Mutating an antibody against a VbhA domain protein

The starting design is an antibody Fv modeled against a largely helical target, the antitoxin VbhA domain-containing protein from Neomicrococcus.

Target sequence: MTGDKFHPNIGSPVVEHTTSLEQALAMAEANEKQAKRLLDDAKKKFAAGDIPQSRLDELQRLYDTAVEDHIRTNRES

Starting design: VH: EVQLQESGPGLVKPSETLSLTCTVSGDSISSRNLNWIRQPPGRALEWMGYIDDSGNTVYSLSLRSRITISRDTSKNQYSLRLSSVTAADTAMYYCALGGAELGPIEYWGQGTTVTVSS VL: DIVLTQSPSSLSASVGDRVTITCRASESISDDISNFLHWFQQKPGKAPKLLIYLAAIVQSGVPSRFSGSGSGTDFTLTISSLQPEDFATYYCQQSYSSRHTFGQGTKLEIK

This is the structural model for those sequences.
């Protein structure tokens, strides 16, 4: 775990497979966090009267989609 | 589950009007814009315009004088008309749904080919 | 209209390569919340498929090897380890203006 450094040694199926699954989950988590930051920022702007409800609704939908993708990715790992 | 299907004549004579229909199923047309995009053979995608929930239209500058997009919400159908066509209008035509505010074009029809032949 | 210029117009690469495609806008396509730049993949004979929206958010079902970044006028699409099924043409699209535009496309061929 912490004693194992990442090795760019191409051809190790076990390490490459594990890293690929971990990368997919990490990306789904990062993707969800980014969508959440956009939504939270939009909520503040909406409360200030700076953007319409329709913008907030659309960012909410996109965040919900990112959450669903993260759940699916976690289930498949 | 959203599905879009383009239909219309595949052959149009020069100087006449190209007319296509897009049928949308499996989704409400509210909160999304219905776009038309075309692609001449072997060339880039060209955004043509959209119609929004309220029936307002936005058109590309290059096509603004010749294009009309309209909607019949009772039939969940949209129309594209492009007047005074030439061979340069020969293309694959797509209808597609995008977000009204943010605008990524998420759902695409399979496309229909229109040939303008003299 | 906002012009999107992609680079390169075409390239060939080998399976396993890291590939980067750029999209440059003629003016900023970002506000203080969002980057209004989206990436599509199109395979021959098929409709385009949304890969990435708002510059960096990966669409559901898109492999993790695809990523996007950028803001303002300069954006990138990266494929971290190219696969044979990634042969396609890639397009950027802006929606900052109500009059949307597409880039001219980047054709990616697998060696």
């Amino acid at each position: 775990m912490t004693g194992d450094k990442f090795h760019p040694n191409i051809g190790s199926p076990v390490v490459e497979h594990t890293t690929s699954l971990e990368q997919a989950l990490a990306m789904a988590e990062a993707n969800e966090k980014q969508a959440k930051r956009l939504l939270d920022d939009a909520k503040k702007k909406f409360a200030a009267g700076d953007i319409p409800q329709s913008r907030l609704d659309e960012l909410q939908r996109l965040y919900d989609t990112a959450v669903e993708d993260h759940i699916r990715t976690n289930r498949e790992s | 589950e959203v599905q879009l299907q383009e239909s219309g004549p595949g052959l149009v004579k020069p100087s006449e009007t190209l007319s296509l229909t897009c049928t949308v199923s499996g989704d409400s047309i509210s909160s999304r814009n219905l776009n038309w995009i075309r692609q001449p053979p072997g060339r880039a995608l060209e955004w043509m315009g959209y119609i929004d929930d309220s029936g307002n239209t936005v058109y590309s500058l290059s096509l603004r004088s010749r294009i009309t997009i309209s909607r019949d919400t009772s039939k969940n159908q949209y129309s594209l008309r492009l007047s005074s066509v030439t061979a340069a209008d020969t293309a694959m035509y797509y209808c597609a749904l995008g977000g009204a505010e943010l605008g990524p074009i998420e759902y695409w029809g399979q496309g229909t080919t229109v040939t303008v032949s003299s | 209209d906002i012009v999107l210029t992609q680079s390169p117009s075409s390239l060939s690469a080998s399976v396993g390569d890291r590939v980067t495609i750029t999209c440059r806008a003629s003016e900023s396509i970002s506000d203080d919340i969002s980057n209004f730049l989206h990436w599509f993949q199109q395979k021959p004979g098929k409709a385009p498929k949304l890969l990435i929206y708002l510059a960096a958010i990966v669409q559901s079902g898109v492999p993790s090897r695809f990523s996007g970044s950028g803001s303002g006028t300069d954006f990138t699409l990266t494929i971290s380890s190219l696969q044979p099924e990634d042969f396609a043409t890639y397009y950027c699209q802006q929606s900052y203006s109500s009059r949307h535009t597409f880039g001219q496309g980047t054709k990616l061929e697998i060696k």

Numbering runs sequentially along each chain. In CDR-H3, heavy-chain Ala100, Glu101 and Leu102 gather around target Glu58, while Glu106 pairs with target Arg61. In CDR-L1, light-chain Asp31 and Asp32 form salt bridges with target Arg55 and Lys45. CDR-L2 lies along the target from Met27 to Ala35.

All structures and binding effects here are computational estimates, untested by experiment. Each candidate is built from and compared with the reference, the best design so far.

What does heavy-chain G99L do? Computed binding goes down. Gly99 in CDR-H3 only grazes target Glu58, and the leucine candidate has no reliable pose to show why it fares worse. The starting design remains the reference.

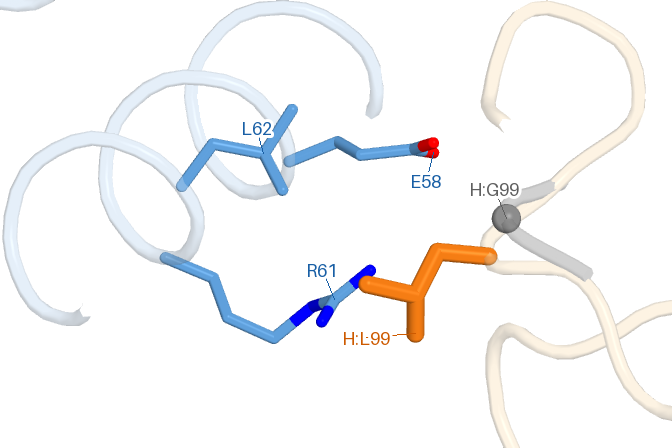
Heavy-chain G99L is overlaid on the earlier pose near target Glu58, Arg61 and Leu62, with the old side chain gray, the new one orange and target residues blue. Each close-up shows one of several predicted models, with close polar atoms joined by dashes; the text goes by what most predictions agree on, which may be fewer bonds.

How does light-chain D31G/D32R/V58R fare? It lowers computed binding and is dropped. Both CDR-L1 aspartates lose the charge behind their salt bridges, and arginine replaces the valine touching target Met27. A charge mismatch is plausible, but the pose is uncertain and no mutation can be singled out.

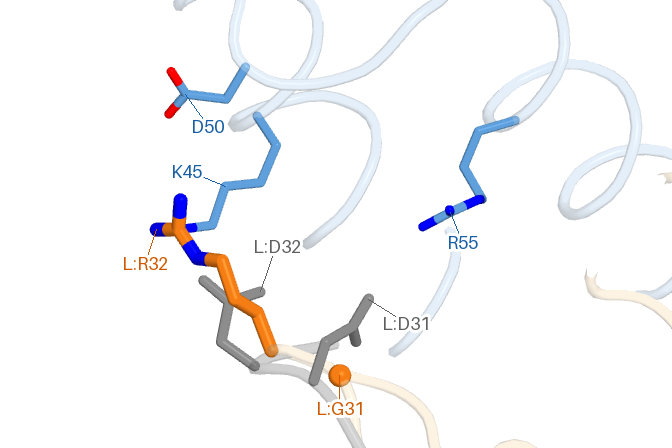
Light-chain D32R and D31G are overlaid on the earlier pose near target Lys45, Asp50 and Arg55.

What happens with light-chain Y53H? Computed binding goes up, making this the reference. Both rings at this framework position rest against target Leu62, which light-chain Ile57 now reaches too. Heavy-chain Glu106 loses its salt bridge and light-chain Ser60 its hydrogen bond to target Arg72, so the contacts give no clear reason for the gain.

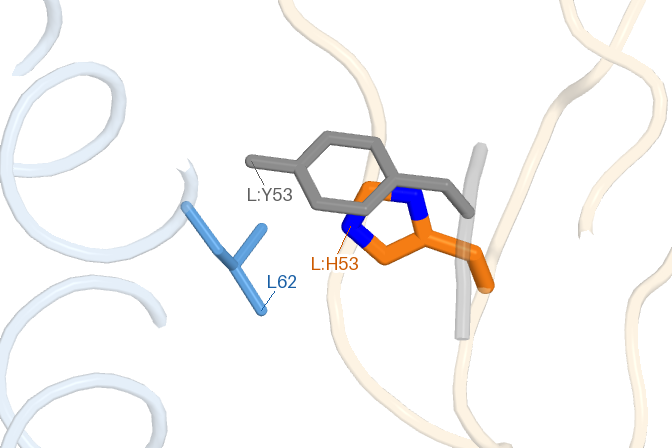
Light-chain Y53H is shown beside target Leu62.

And light-chain I33V/I57Y? Computed binding falls sharply, so the reference stays. Ile33 in CDR-L1 touches target Asp41, Ala42, Lys45 and Ile51, while Ile57 in CDR-L2 meets target Gln34, Ala35 and Leu62. Shortening one and enlarging the other may spoil the fit, though no dependable pose emerges.

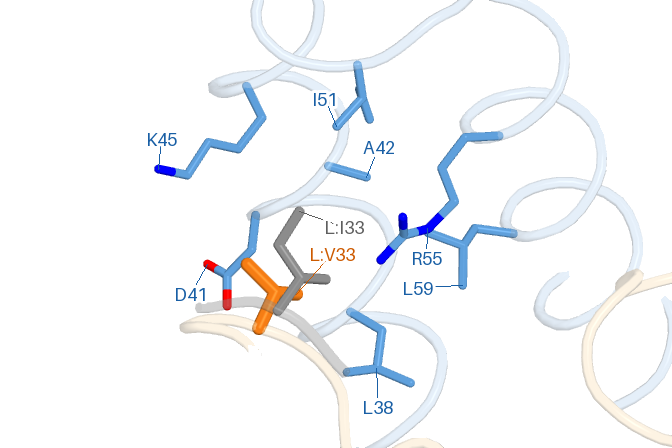
Light-chain I33V is overlaid on the earlier pose among target residues including Asp41, Ala42, Lys45 and Ile51.

What comes of heavy-chain S31K/P104L with light-chain H53Y? Computed binding rises, and all three are carried forward. In the heavy chain, Leu104 reaches target Leu62 where proline had no stable contact, and Lys31 in CDR-H1 loses serine's faint touch on target Glu58. The restored light-chain Tyr53 also meets Leu62, while Ile57 leaves it, and the heavy-chain Glu106 salt bridge returns. Nonpolar cover for Leu62 may help, but the credit cannot be divided.

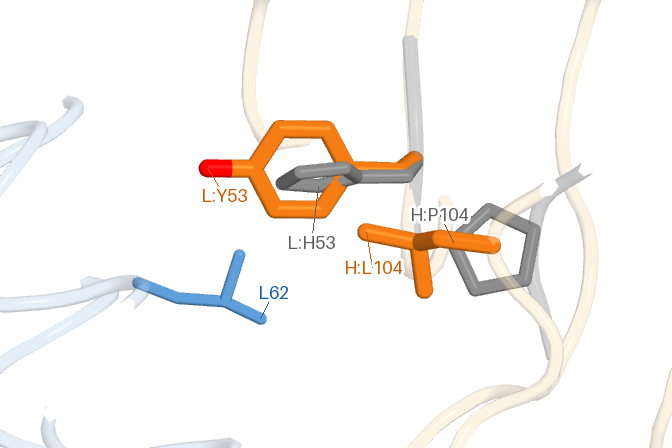
Light-chain H53Y and heavy-chain P104L are shown with target Leu62.

What is the effect of light-chain S34V? Up goes computed binding, and valine joins the reference. Neither residue at this CDR-L1 position holds a lasting contact with the target. Valine might influence the loop's shape, but the contacts leave the gain unexplained.

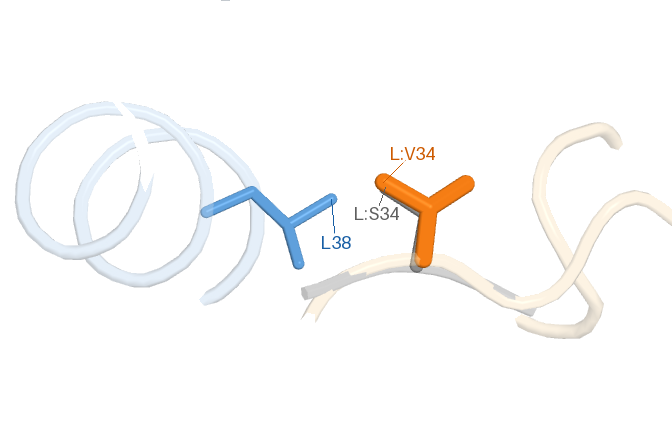
Light-chain S34V is shown near target Leu38.

How does light-chain D32K/I57Y compare? Computed binding drops steeply, and the pair is discarded. Lys32 forfeits the salt bridge to target Lys45. Tyr57 keeps target Gln34 but trades Asn31 and Ala35 for Leu38. Light-chain Ile33 gains target Ile51 but loses Leu38 and Asp41, and light-chain Tyr53 leaves Leu62. Both I57Y candidates do badly, suggesting the ring is too bulky, though neither isolates it.

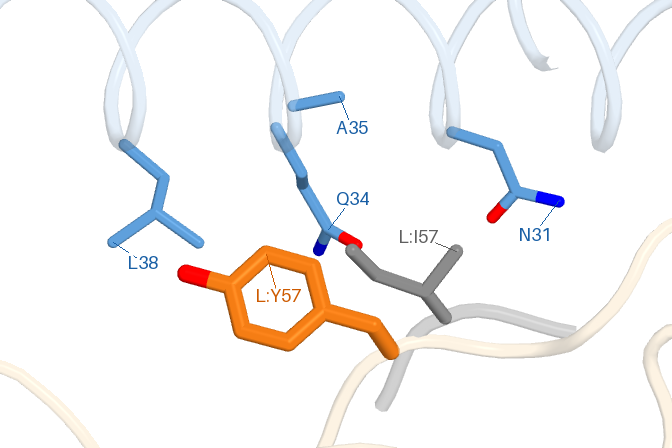
Light-chain I57Y is shown with target Asn31, Gln34, Ala35 and Leu38.

What about heavy-chain K31S/L104P? Computed binding goes down a long way, so Lys31 and Leu104 stay. Proline gives up the contact with target Leu62, serine only brushes target Glu58 and Arg61, and light-chain Phe36 picks up target Arg55. This reversal supports the earlier heavy-chain pair without separating its members.

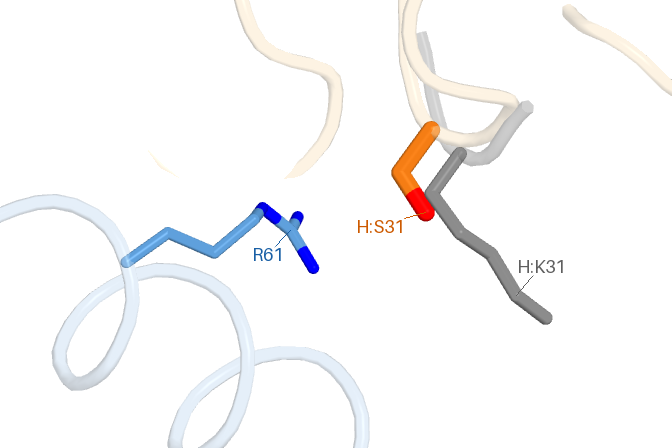
Heavy-chain K31S is shown near target Arg61.

What does heavy-chain G99L do together with light-chain V58T? Computed binding climbs, giving a new reference. Leu99 fills in against target Glu58 and Leu62, while heavy-chain Leu104 loses its Leu62 contact. Like valine, Thr58 in CDR-L2 touches target Met27 and makes a backbone hydrogen bond to target Asn31. G99L alone hurt the starting design, so its effect may depend on V58T or the mutations adopted since.

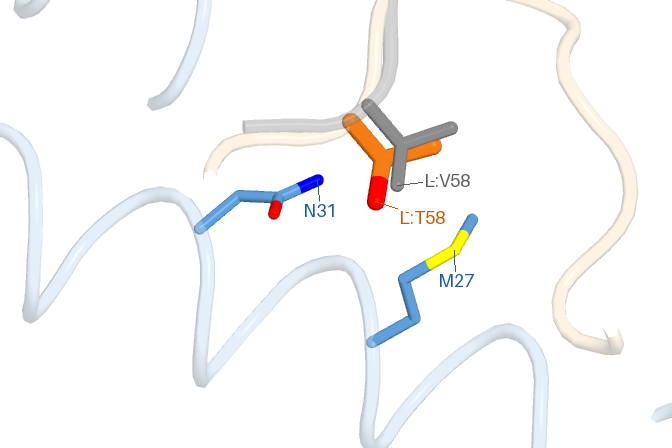
Light-chain V58T is shown with target Met27 and Asn31.

Where does heavy-chain L99I lead? It takes computed binding far down and is rejected. Isoleucine keeps target Glu58 but misses Leu62. It matches leucine in size but branches nearer the backbone, so shape seems to matter here.

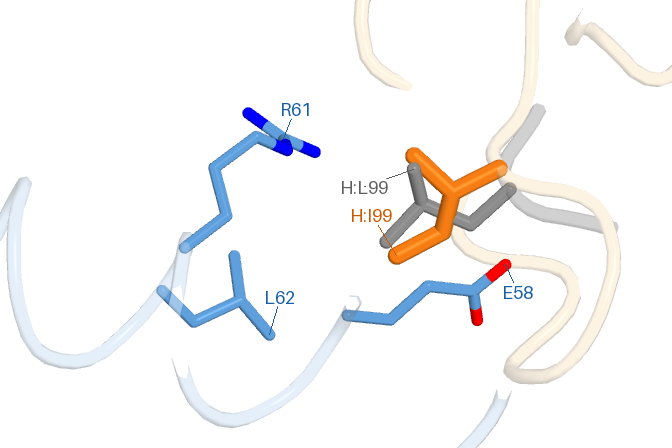
Heavy-chain L99I is shown with target Glu58, Arg61 and Leu62.

How about heavy-chain A100G? Computed binding holds about steady, and the reference keeps alanine. Both residues hydrogen-bond to target Glu58 through the backbone, which probably makes the methyl group dispensable.

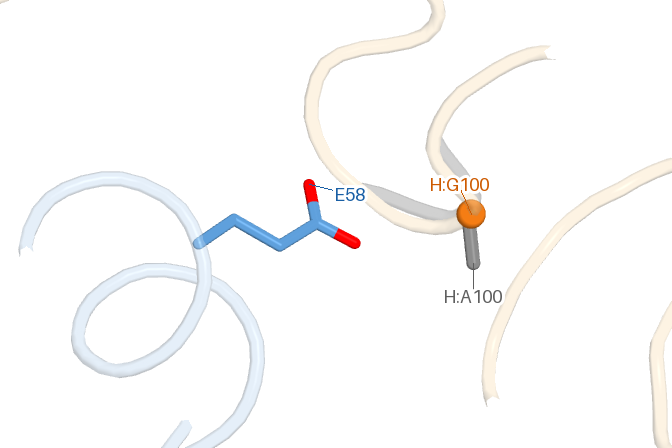
Heavy-chain A100G is shown beside target Glu58.

What follows from light-chain T58F? Computed binding declines, so threonine stays. Phenylalanine retains the target Met27 contact and the backbone bond to target Asn31. It also leans on Asn31, which light-chain Ile57 no longer touches, so the ring may be crowding its neighbor.

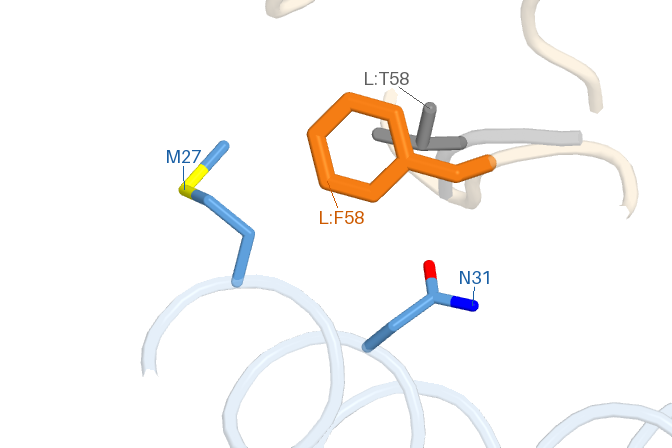
Light-chain T58F is shown with target Met27 and Asn31.

What does heavy-chain E106D bring? Computed binding is essentially unchanged, as is the reference. The shorter aspartate loses the salt bridge to target Arg61, suggesting that this pairing contributes little.

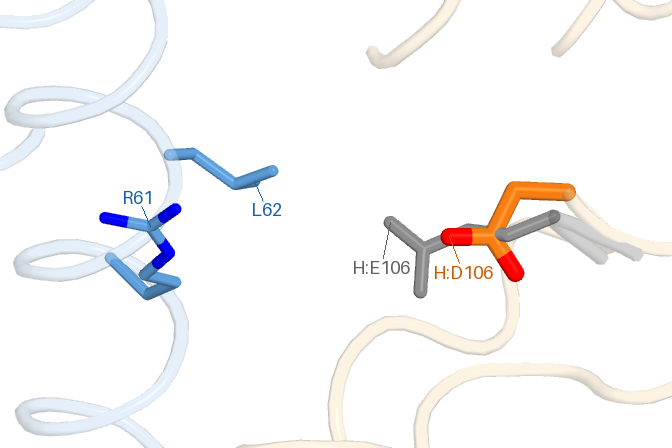
Heavy-chain E106D is shown near target Arg61 and Leu62.

How does heavy-chain L102D turn out? Computed binding plunges, and leucine is retained. Leu102 nestles against target Arg55, Glu58 and Leu59, with a backbone hydrogen bond to Glu58. Aspartate exchanges all this for a salt bridge to Arg55, and the pose shifts. A charge pair apparently cannot replace that nonpolar fit.

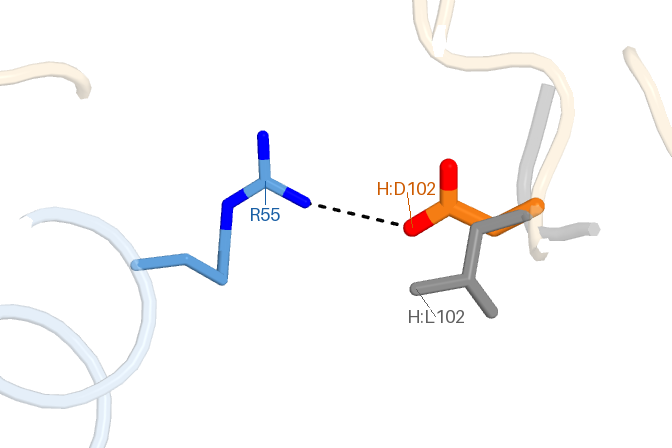
Heavy-chain L102D is shown with target Arg55, the old binder overlaid on the new pose.

What happens under light-chain V34G/A56S/T58V? There is a large fall in computed binding, and none is kept. Position 34 goes from skimming target Arg55 to skimming Leu38, position 56 in CDR-L2 stays marginal near target Gln34, and Val58 preserves threonine's contacts. The pose moves, however, and heavy-chain Leu102 loses target Arg55. Glycine may loosen CDR-L1, but any of the three could be responsible.

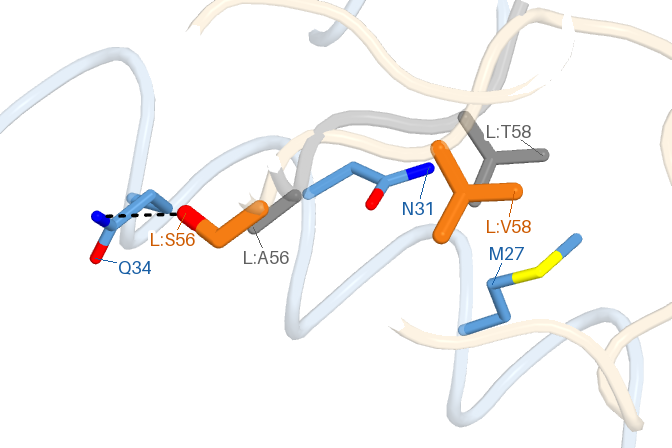
Light-chain T58V and A56S are shown with target Met27, Asn31 and Gln34.

And light-chain D32F? Computed binding stays roughly level, so aspartate remains. The ring replaces the target Lys45 salt bridge with contacts to Lys45, Asp50 and Ile51. Light-chain Ile33 swaps target Lys45 for Arg37, and light-chain Leu54 gains target Leu38. The new packing may offset the lost charge pair.

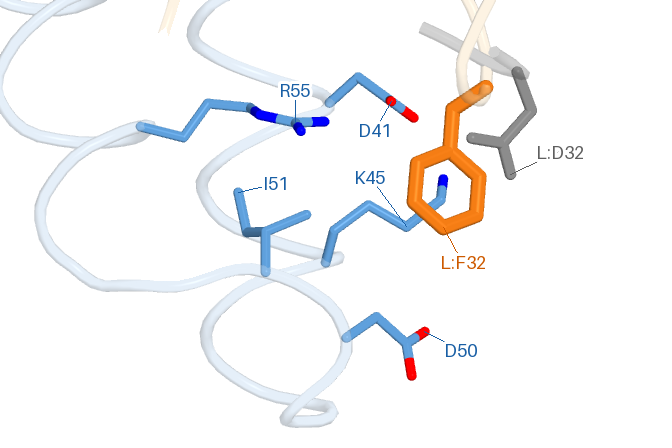
Light-chain D32F is shown among target residues including Lys45, Asp50 and Ile51.

What results from heavy-chain L99I with light-chain F36I? Computed binding sinks far below that of the reference, which stands. Ile99 again misses target Leu62, Ile36 in CDR-L1 scarcely reaches the target Arg55 that phenylalanine rested against, and heavy-chain Leu102 loses its backbone bond to target Glu58. L99I is very costly alone, so the share of F36I is unclear.

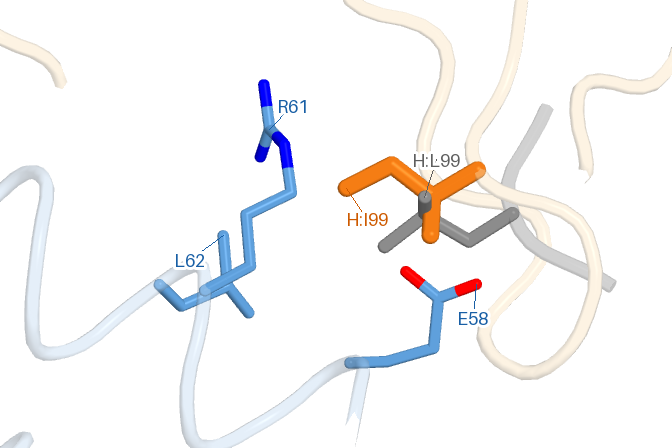
Heavy-chain L99I is shown with target Glu58, Arg61 and Leu62.

What does heavy-chain L102G do? Computed binding goes down heavily, and the mutation is set aside. Glycine removes the side chain lying against target Arg55, Glu58 and Leu59, and no trustworthy pose is found. Together with L102D, this suggests that the leucine anchors CDR-H3.

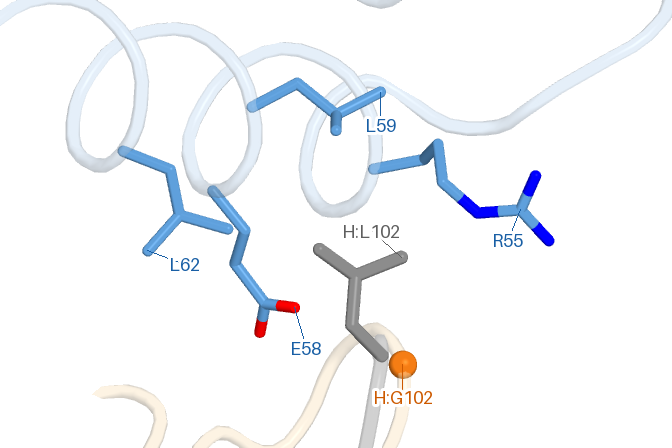
Heavy-chain L102G is overlaid on the earlier pose near target Arg55, Glu58, Leu59 and Leu62.

The best design overall carries heavy-chain S31K/G99L/P104L and light-chain S34V/V58T. Its computed binding is far above that of the start, and its interface is predicted with confidence.

Final design: VH: EVQLQESGPGLVKPSETLSLTCTVSGDSISKRNLNWIRQPPGRALEWMGYIDDSGNTVYSLSLRSRITISRDTSKNQYSLRLSSVTAADTAMYYCALGLAELGLIEYWGQGTTVTVSS VL: DIVLTQSPSSLSASVGDRVTITCRASESISDDIVNFLHWFQQKPGKAPKLLIYLAAITQSGVPSRFSGSGSGTDFTLTISSLQPEDFATYYCQQSYSSRHTFGQGTKLEIK

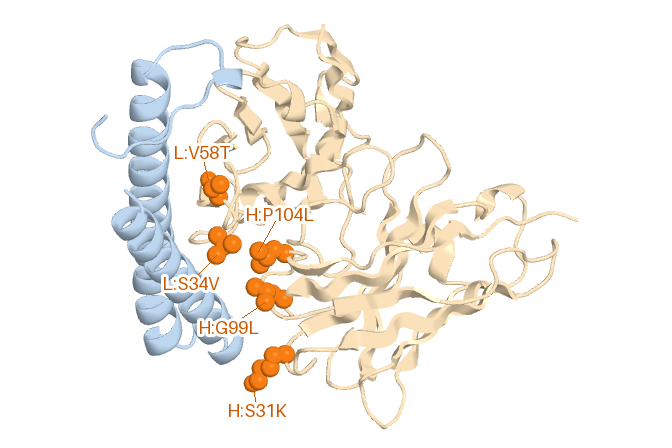
The final complex is shown with the target pale blue, the binder pale orange and side chains that differ from the start as orange spheres.

For this target, the predictions favor well-shaped nonpolar side chains along the helix from Arg55 to Leu62. In the heavy chain, that means leucine at 102, leucine at 99 in the final setting, and backbone hydrogen bonds from positions 100 to 102 to target Glu58. Heavy-chain Lys31 and Leu104 are favored as a pair.

In the light chain, the predictions favor Val34 and a compact residue at 58 beside target Met27. Ile33, Phe36 and Ile57 are sensible to keep, although they were changed only in combinations. A ring at 53 meets target Leu62, and position 32 accepts aspartate or phenylalanine. The salt bridges to target Lys45 and Arg61 each appear negotiable.

The predictions disfavor aspartate or glycine at heavy-chain 102, isoleucine at heavy-chain 99 and phenylalanine at light-chain 58. With less certainty, they also argue against tyrosine at light-chain 57 and a positive charge at light-chain 32.